# Fitting a minibinder to a Desulfobulbaceae dTTP/UTP pyrophosphatase

A tyrosine on a helix, next to an exposed strand edge, marks this site on the dTTP/UTP pyrophosphatase from Desulfobulbaceae. An 87-residue minibinder pairs its first strand with that edge and rests two helices on the nearby surface. All structures and binding outcomes described here come from computation, and none has been measured.

Target sequence: MFTTCKPLILASASPRRYQFLHDLGLNFTCLPADIEETPLPDEQPAVFARRMAVEKAEIIANQHPASWVIGADTVVTLDGQIIGKPTDAAHALDILRTLRGKTHQVITGLAVVCQQEHCVETLTETSEVTFADFSDAVLAAYIRTGEPLDKAGAYGIQAVGAFLVSSIQGSCSNVIGLPLSSCVALLLRRGLIASLS

Starting binder: GDDDEEEEAAIRKFARRIAGRAFTTTPNGRIYEFSVKPSDDGKTVTFEVKDEDGEVKRSLTIERTSKAEVQKKFYAFVEEAVKELSR

Each design adds two binder mutations to the incumbent, the best design so far, and is compared with it. Residues belong to the binder unless marked as the target's.

## The paired strand and its flanking helices

Is T26->K with V78->L positive, negative or null for affinity?

Prediction: Strongly negative, most likely. In the incumbent, T26 on the first strand grazes target N27, and V78 on the second helix rests on target L31. The variant has no reliable bound arrangement, so contacts cannot show whether the new charge or the added bulk is responsible.

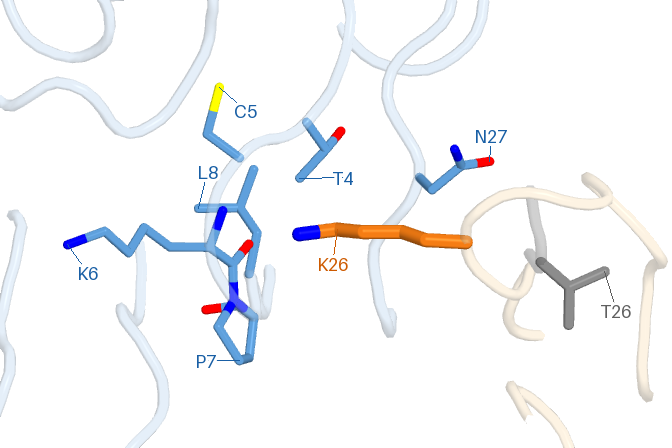
T26->K is overlaid on the incumbent's pose, with the old side chain gray, the new one orange and target residues, including K6 and N27, blue. These views use one predicted model apiece and draw its polar contacts as dashes; the text goes by what most predictions agree on, which may be fewer bonds.

Do R21->N and F23->K compromise binding relative to the incumbent?

Prediction: No, they improve it, and both are carried forward. In the loop before the strand, R21 hydrogen-bonds to the backbone of target A13, whereas the shorter N21 nestles against target A13 and P32. K23 keeps the phenylalanine's contact with target Y18 and its backbone bond to target C30, but no longer packs against C30. T25 also loses a hydrogen bond to target F28. Lysine may suit the tyrosine by laying its carbon chain along the ring, though either mutation could supply the gain.

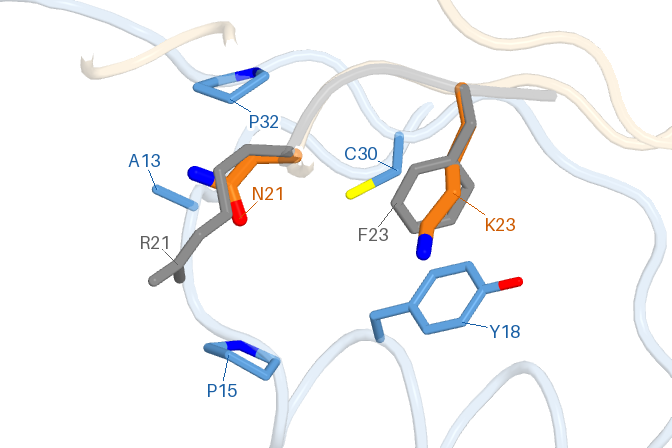
F23->K and R21->N are shown with target A13, Y18, C30 and P32.

Which direction does binding move with R17->Q and K23->E?

Prediction: Sharply downward. On the first helix, R17 hydrogen-bonds to the backbone of target A33, forms a salt bridge with target E37 and touches target D34. Q17 keeps only the last contact. E23 retains the lysine's contacts and even adds a hydrogen bond to target Y18. Removing two positive charges and adding a negative one may be costly at a site bearing these acidic residues.

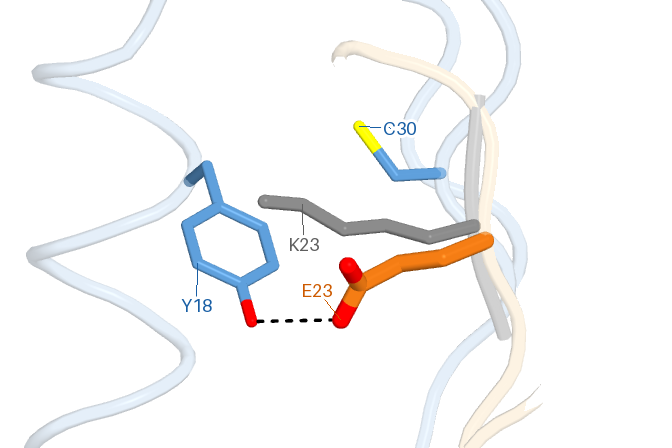
K23->E is shown beside target Y18 and C30.

Is the design with K23->V and Y75->F a weaker or stronger partner for the target?

Prediction: Weaker, it appears. V23 stays against target Y18 and regains packing with target C30. On the second helix, F75 still lies against target L31, I60 and Q63, but lacks the hydroxyl that bonds to the backbone of target P32. The backbone bond to target H64 also gives way to packing. Contacts grow around the strand's end while both helices lose some, suggesting an unfavorable shift in how the binder sits.

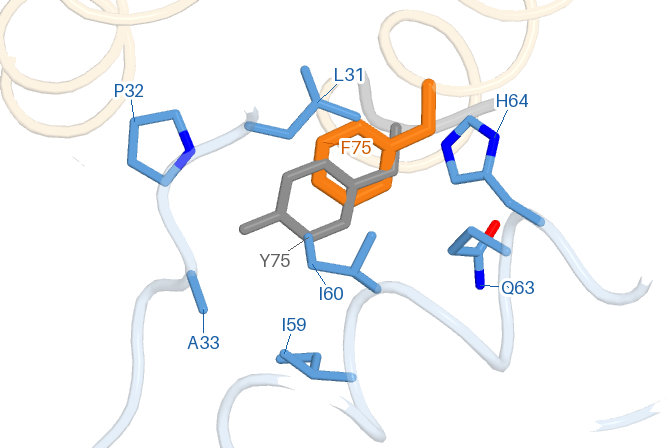
Y75->F is shown among target L31, P32, I60, Q63 and H64.

## Around the target's strand leucine

True or false: A22->L with E79->K costs the binder some of its binding.

Prediction: True, much of it is lost. Loop residue A22 lightly brushes target C30, L31 and P32, while E79 on the second helix leans on target H64. The variant cannot be placed with confidence. Leucine may crowd the loop, or the reversed charge may sit poorly beside the histidine.

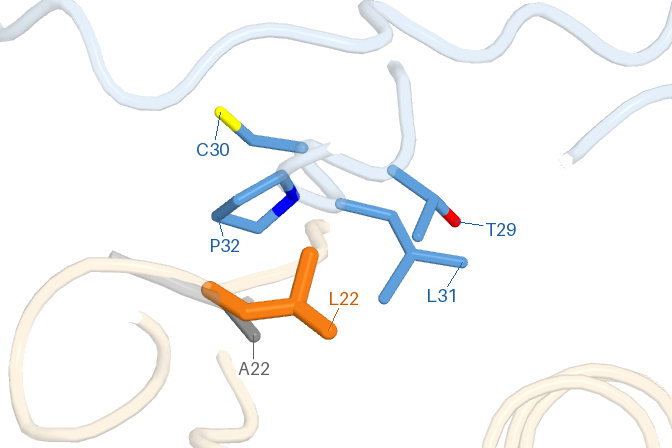
A22->L is overlaid on the incumbent's pose near target C30, L31 and P32.

What happens to affinity when K23->L and F74->W are introduced?

Prediction: Affinity falls steeply. The incumbent sets K23 against target Y18 and F74, on the second helix, against target L31. No dependable complex emerges for the variant, so the cause is unclear, although tryptophan may need more room than this spot offers.

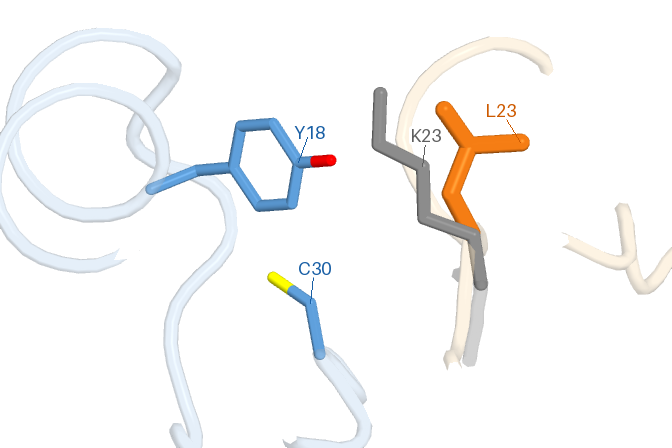
K23->L is overlaid on the incumbent's pose beside target Y18 and C30.

Does V78->I with E79->D rate as positive, negative or null for affinity?

Prediction: Very negative, most likely. V78 touches target L31 and H64, and E79 also meets that histidine. Both mutations look conservative, yet the variant's placement becomes uncertain. One carbon more at 78 or one fewer at 79 may be enough to spoil a close fit.

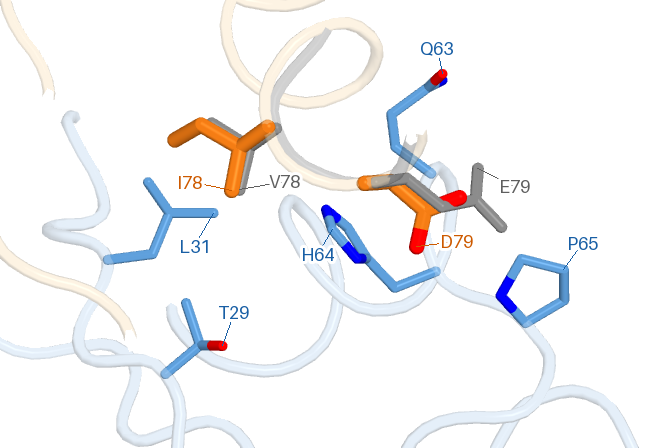
E79->D and V78->I are overlaid on the incumbent's pose near target L31 and H64.

## The first helix and the target's acidic loop

Do F14->W and R17->K compromise binding relative to the incumbent?

Prediction: No, they improve it, and this design becomes the incumbent. W14 lies against target D34 as F14 does. K17 keeps the bond to the backbone of target A33 and picks up target P32, giving up contact with target D34 and the salt bridge to target E37, which therefore seems dispensable. Elsewhere, Q71 gains a hydrogen bond to target D34, K72 eases off target Q63, and Y75 loses its bond to target P32. The broader ring or slimmer cation may fit this loop better, but the mixed contact changes do not settle it.

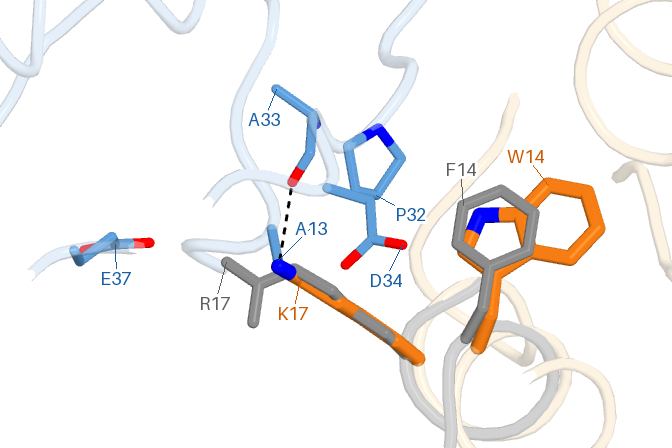
R17->K and F14->W are shown with target P32, A33, D34 and E37.

## The strand and its neighboring loops

Which way does binding move with T25->V and S66->K?

Prediction: Upward, and both mutations join the incumbent. V25 preserves the threonine's backbone pairing with target F28 and adds packing against target Y18, H22 and N27. P27 also reaches target N27, while Y75 leaves target L31. Loop position 66 has no lasting target contact before or after. Swapping a hydroxyl for a methyl beside two rings plausibly helps, though V25 is not tested alone.

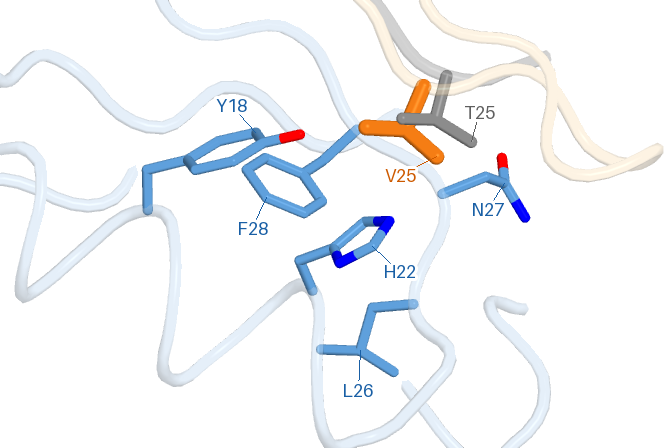
T25->V is shown with target Y18, H22, N27 and F28.

Do T24->S and V25->F make a weaker or stronger partner for the target?

Prediction: A weaker one, it appears. S24 keeps the threonine's hydrogen bond and packing with target T29, but drops its bond to the backbone of target F28. F25 still meets target Y18 and H22, and trades packing on target N27 for F28. Farther away, Y75 loses its bond to target H64 and E79 loses contact with it, so the changed strand may displace the second helix.

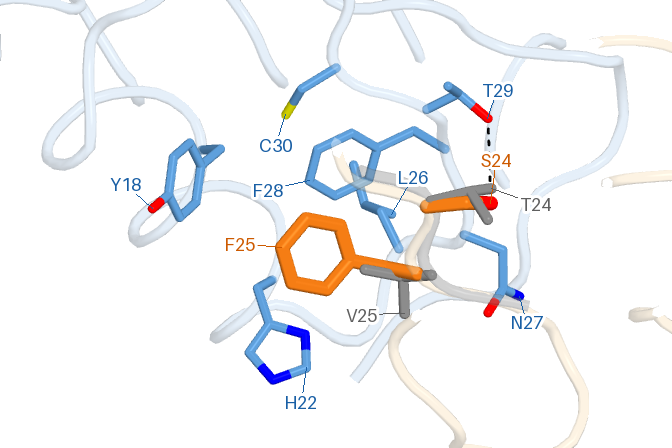
V25->F and T24->S are shown with target Y18, H22, F28 and T29.

True or false: N21->S with A22->F costs the binder some of its binding.

Prediction: True, and the loss is large. In the incumbent's loop, N21 rests on target A13 and A22 skims target C30 through P32. The variant finds no convincing position. As with leucine, a large residue at 22 may not fit, though shortening N21 could also matter.

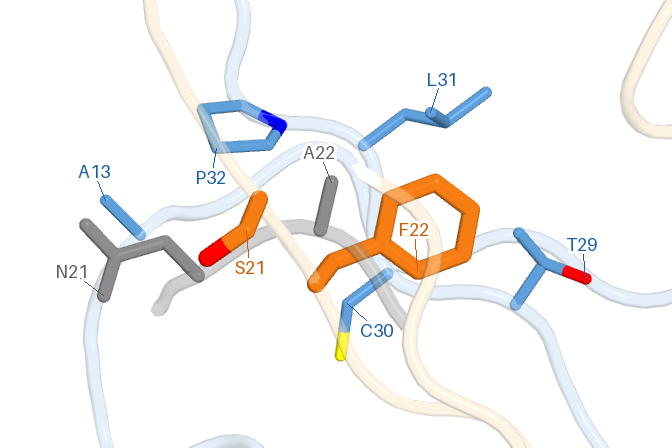
A22->F and N21->S are overlaid on the incumbent's pose near target A13, C30, L31 and P32.

## The second helix and the strand edge

What happens to affinity with P27->V and E79->D?

Prediction: Affinity falls a long way. P27, just past the strand, contacts target N27, and E79 contacts target H64. Their replacements cannot be located reliably. Losing proline may loosen the loop, while aspartate may be too short to reach the histidine.

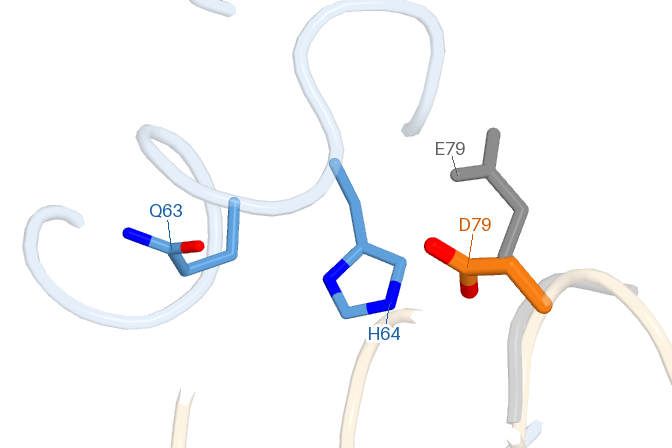
E79->D is overlaid on the incumbent's pose beside target Q63 and H64.

Is Q71->Y with V82->L positive, negative or null for affinity?

Prediction: Heavily negative, most likely. On the second helix, Q71 hydrogen-bonds to target D34, while V82 only just reaches target T29. With both enlarged, the modelled complex is too uncertain to read. A lost polar contact and crowding are both possible causes.

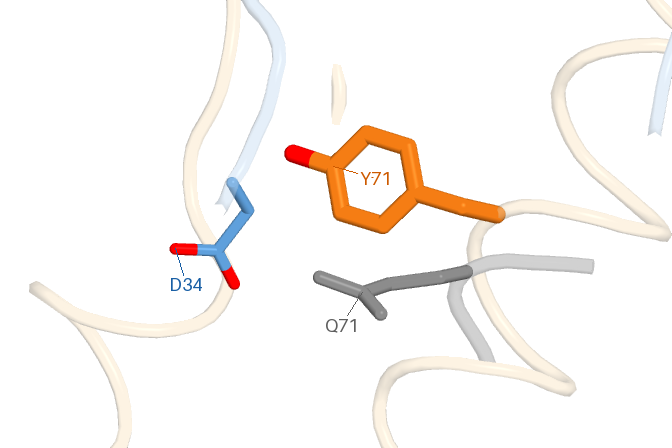
Q71->Y is overlaid on the incumbent's pose beside target D34.

Do T24->Y and Q71->D compromise binding relative to the incumbent?

Prediction: Yes, severely. Y24 lies against target F28 and T29 but makes neither of the threonine's hydrogen bonds to them. D71 loses the glutamine's bond to target D34, whose like charge probably repels it. New packing by V25, I31 and Y75 does not compensate, which suggests that the lost polar contacts matter more.

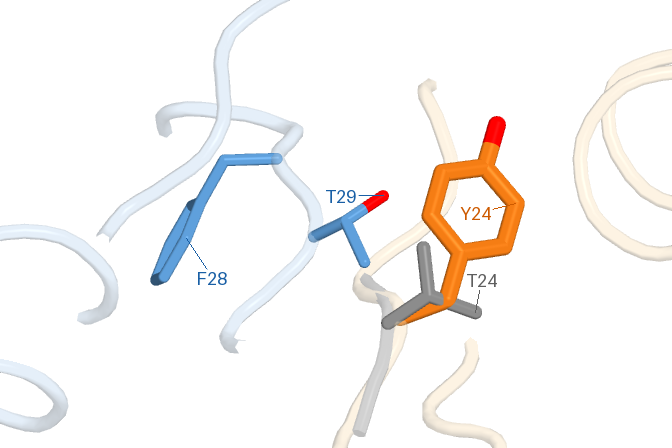
T24->Y is shown with target F28 and T29.

## Across both helices and the strand

Which direction does binding move with K17->W and A22->Y?

Prediction: Far downward. K17 engages target P32 and the backbone of target A33, with little A22 close to the same proline. The variant has no trustworthy placement. Tryptophan removes a positive charge near the acidic loop, and tyrosine may overfill position 22.

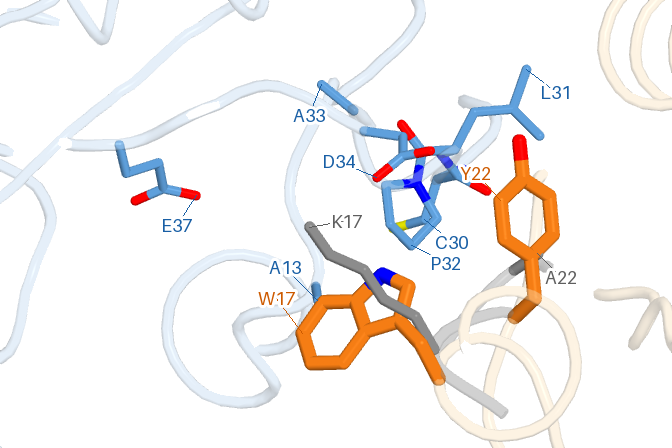
K17->W and A22->Y are overlaid on the incumbent's pose near target L31, P32, A33 and D34.

Is the design with W14->A and E79->D a weaker or stronger partner?

Prediction: Much weaker, it appears. W14 covers target D34 and E79 meets target H64, but the variant's contacts are unresolved. Alanine removes a broad packing surface. However, every design containing D79 fares badly, so the loss cannot be assigned to position 14.

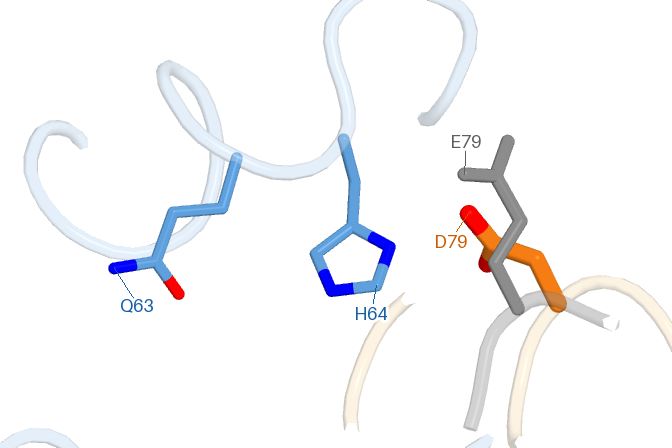
E79->D is shown with target Q63 and H64.

True or false: V25->M with K72->Y costs the binder some of its binding.

Prediction: True, a great deal is lost. V25 fits against target Y18, H22 and N27, while K72 on the second helix hardly reaches target Q63. The variant yields no credible bound structure. Flexible methionine may fit less neatly than valine, or the new ring at 72 may interfere.

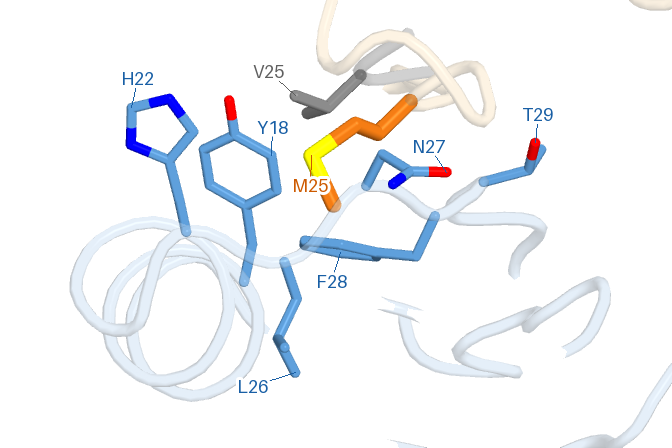
V25->M is overlaid on the incumbent's pose near target Y18, H22, N27 and F28.

## The whole interface

The best design carries F14->W, R17->K, R21->N, F23->K, T25->V and S66->K. It is predicted to bind far better than the starting binder, and its interface is modelled with confidence.

Final binder: GDDDEEEEAAIRKWARKIAGNAKTVTPNGRIYEFSVKPSDDGKTVTFEVKDEDGEVKRSLTIERTKKAEVQKKFYAFVEEAVKELSR

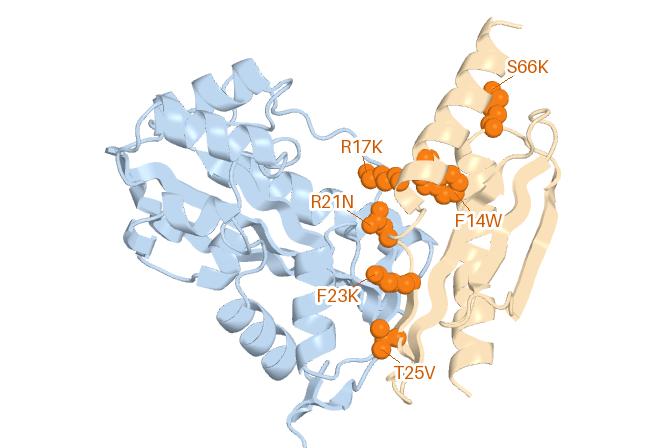
The final complex shows the target in pale blue and the binder in pale orange, with side chains that differ from the start as orange spheres.

What does this target want from a binder? Because mutations come in pairs, preferences at single positions are inferences. The predictions favor a strand whose backbone pairs with target F28 and C30. Along it, they favor lysine at 23 against target Y18, hydrogen-bonding threonine at 24 beside target T29, and compact, nonpolar valine at 25 against target Y18 and H22.

Along the target's P32 to D34 loop, they favor an aromatic residue at 14, a positive side chain at 17 and a neutral hydrogen-bonding one at 71, alongside the packing of I18 and the salt bridge from K67. On the second helix, they favor keeping Y75, V78 and E79 against the patch formed by target L31, I60, Q63 and H64.

The predictions disfavor designs with bulk at 22, larger residues at 25 or 78, a shortened or charge-reversed side chain at 79, or new acids at 23 or 71. Across this site, they appear to reward close fit and compatible charge more than added side-chain size.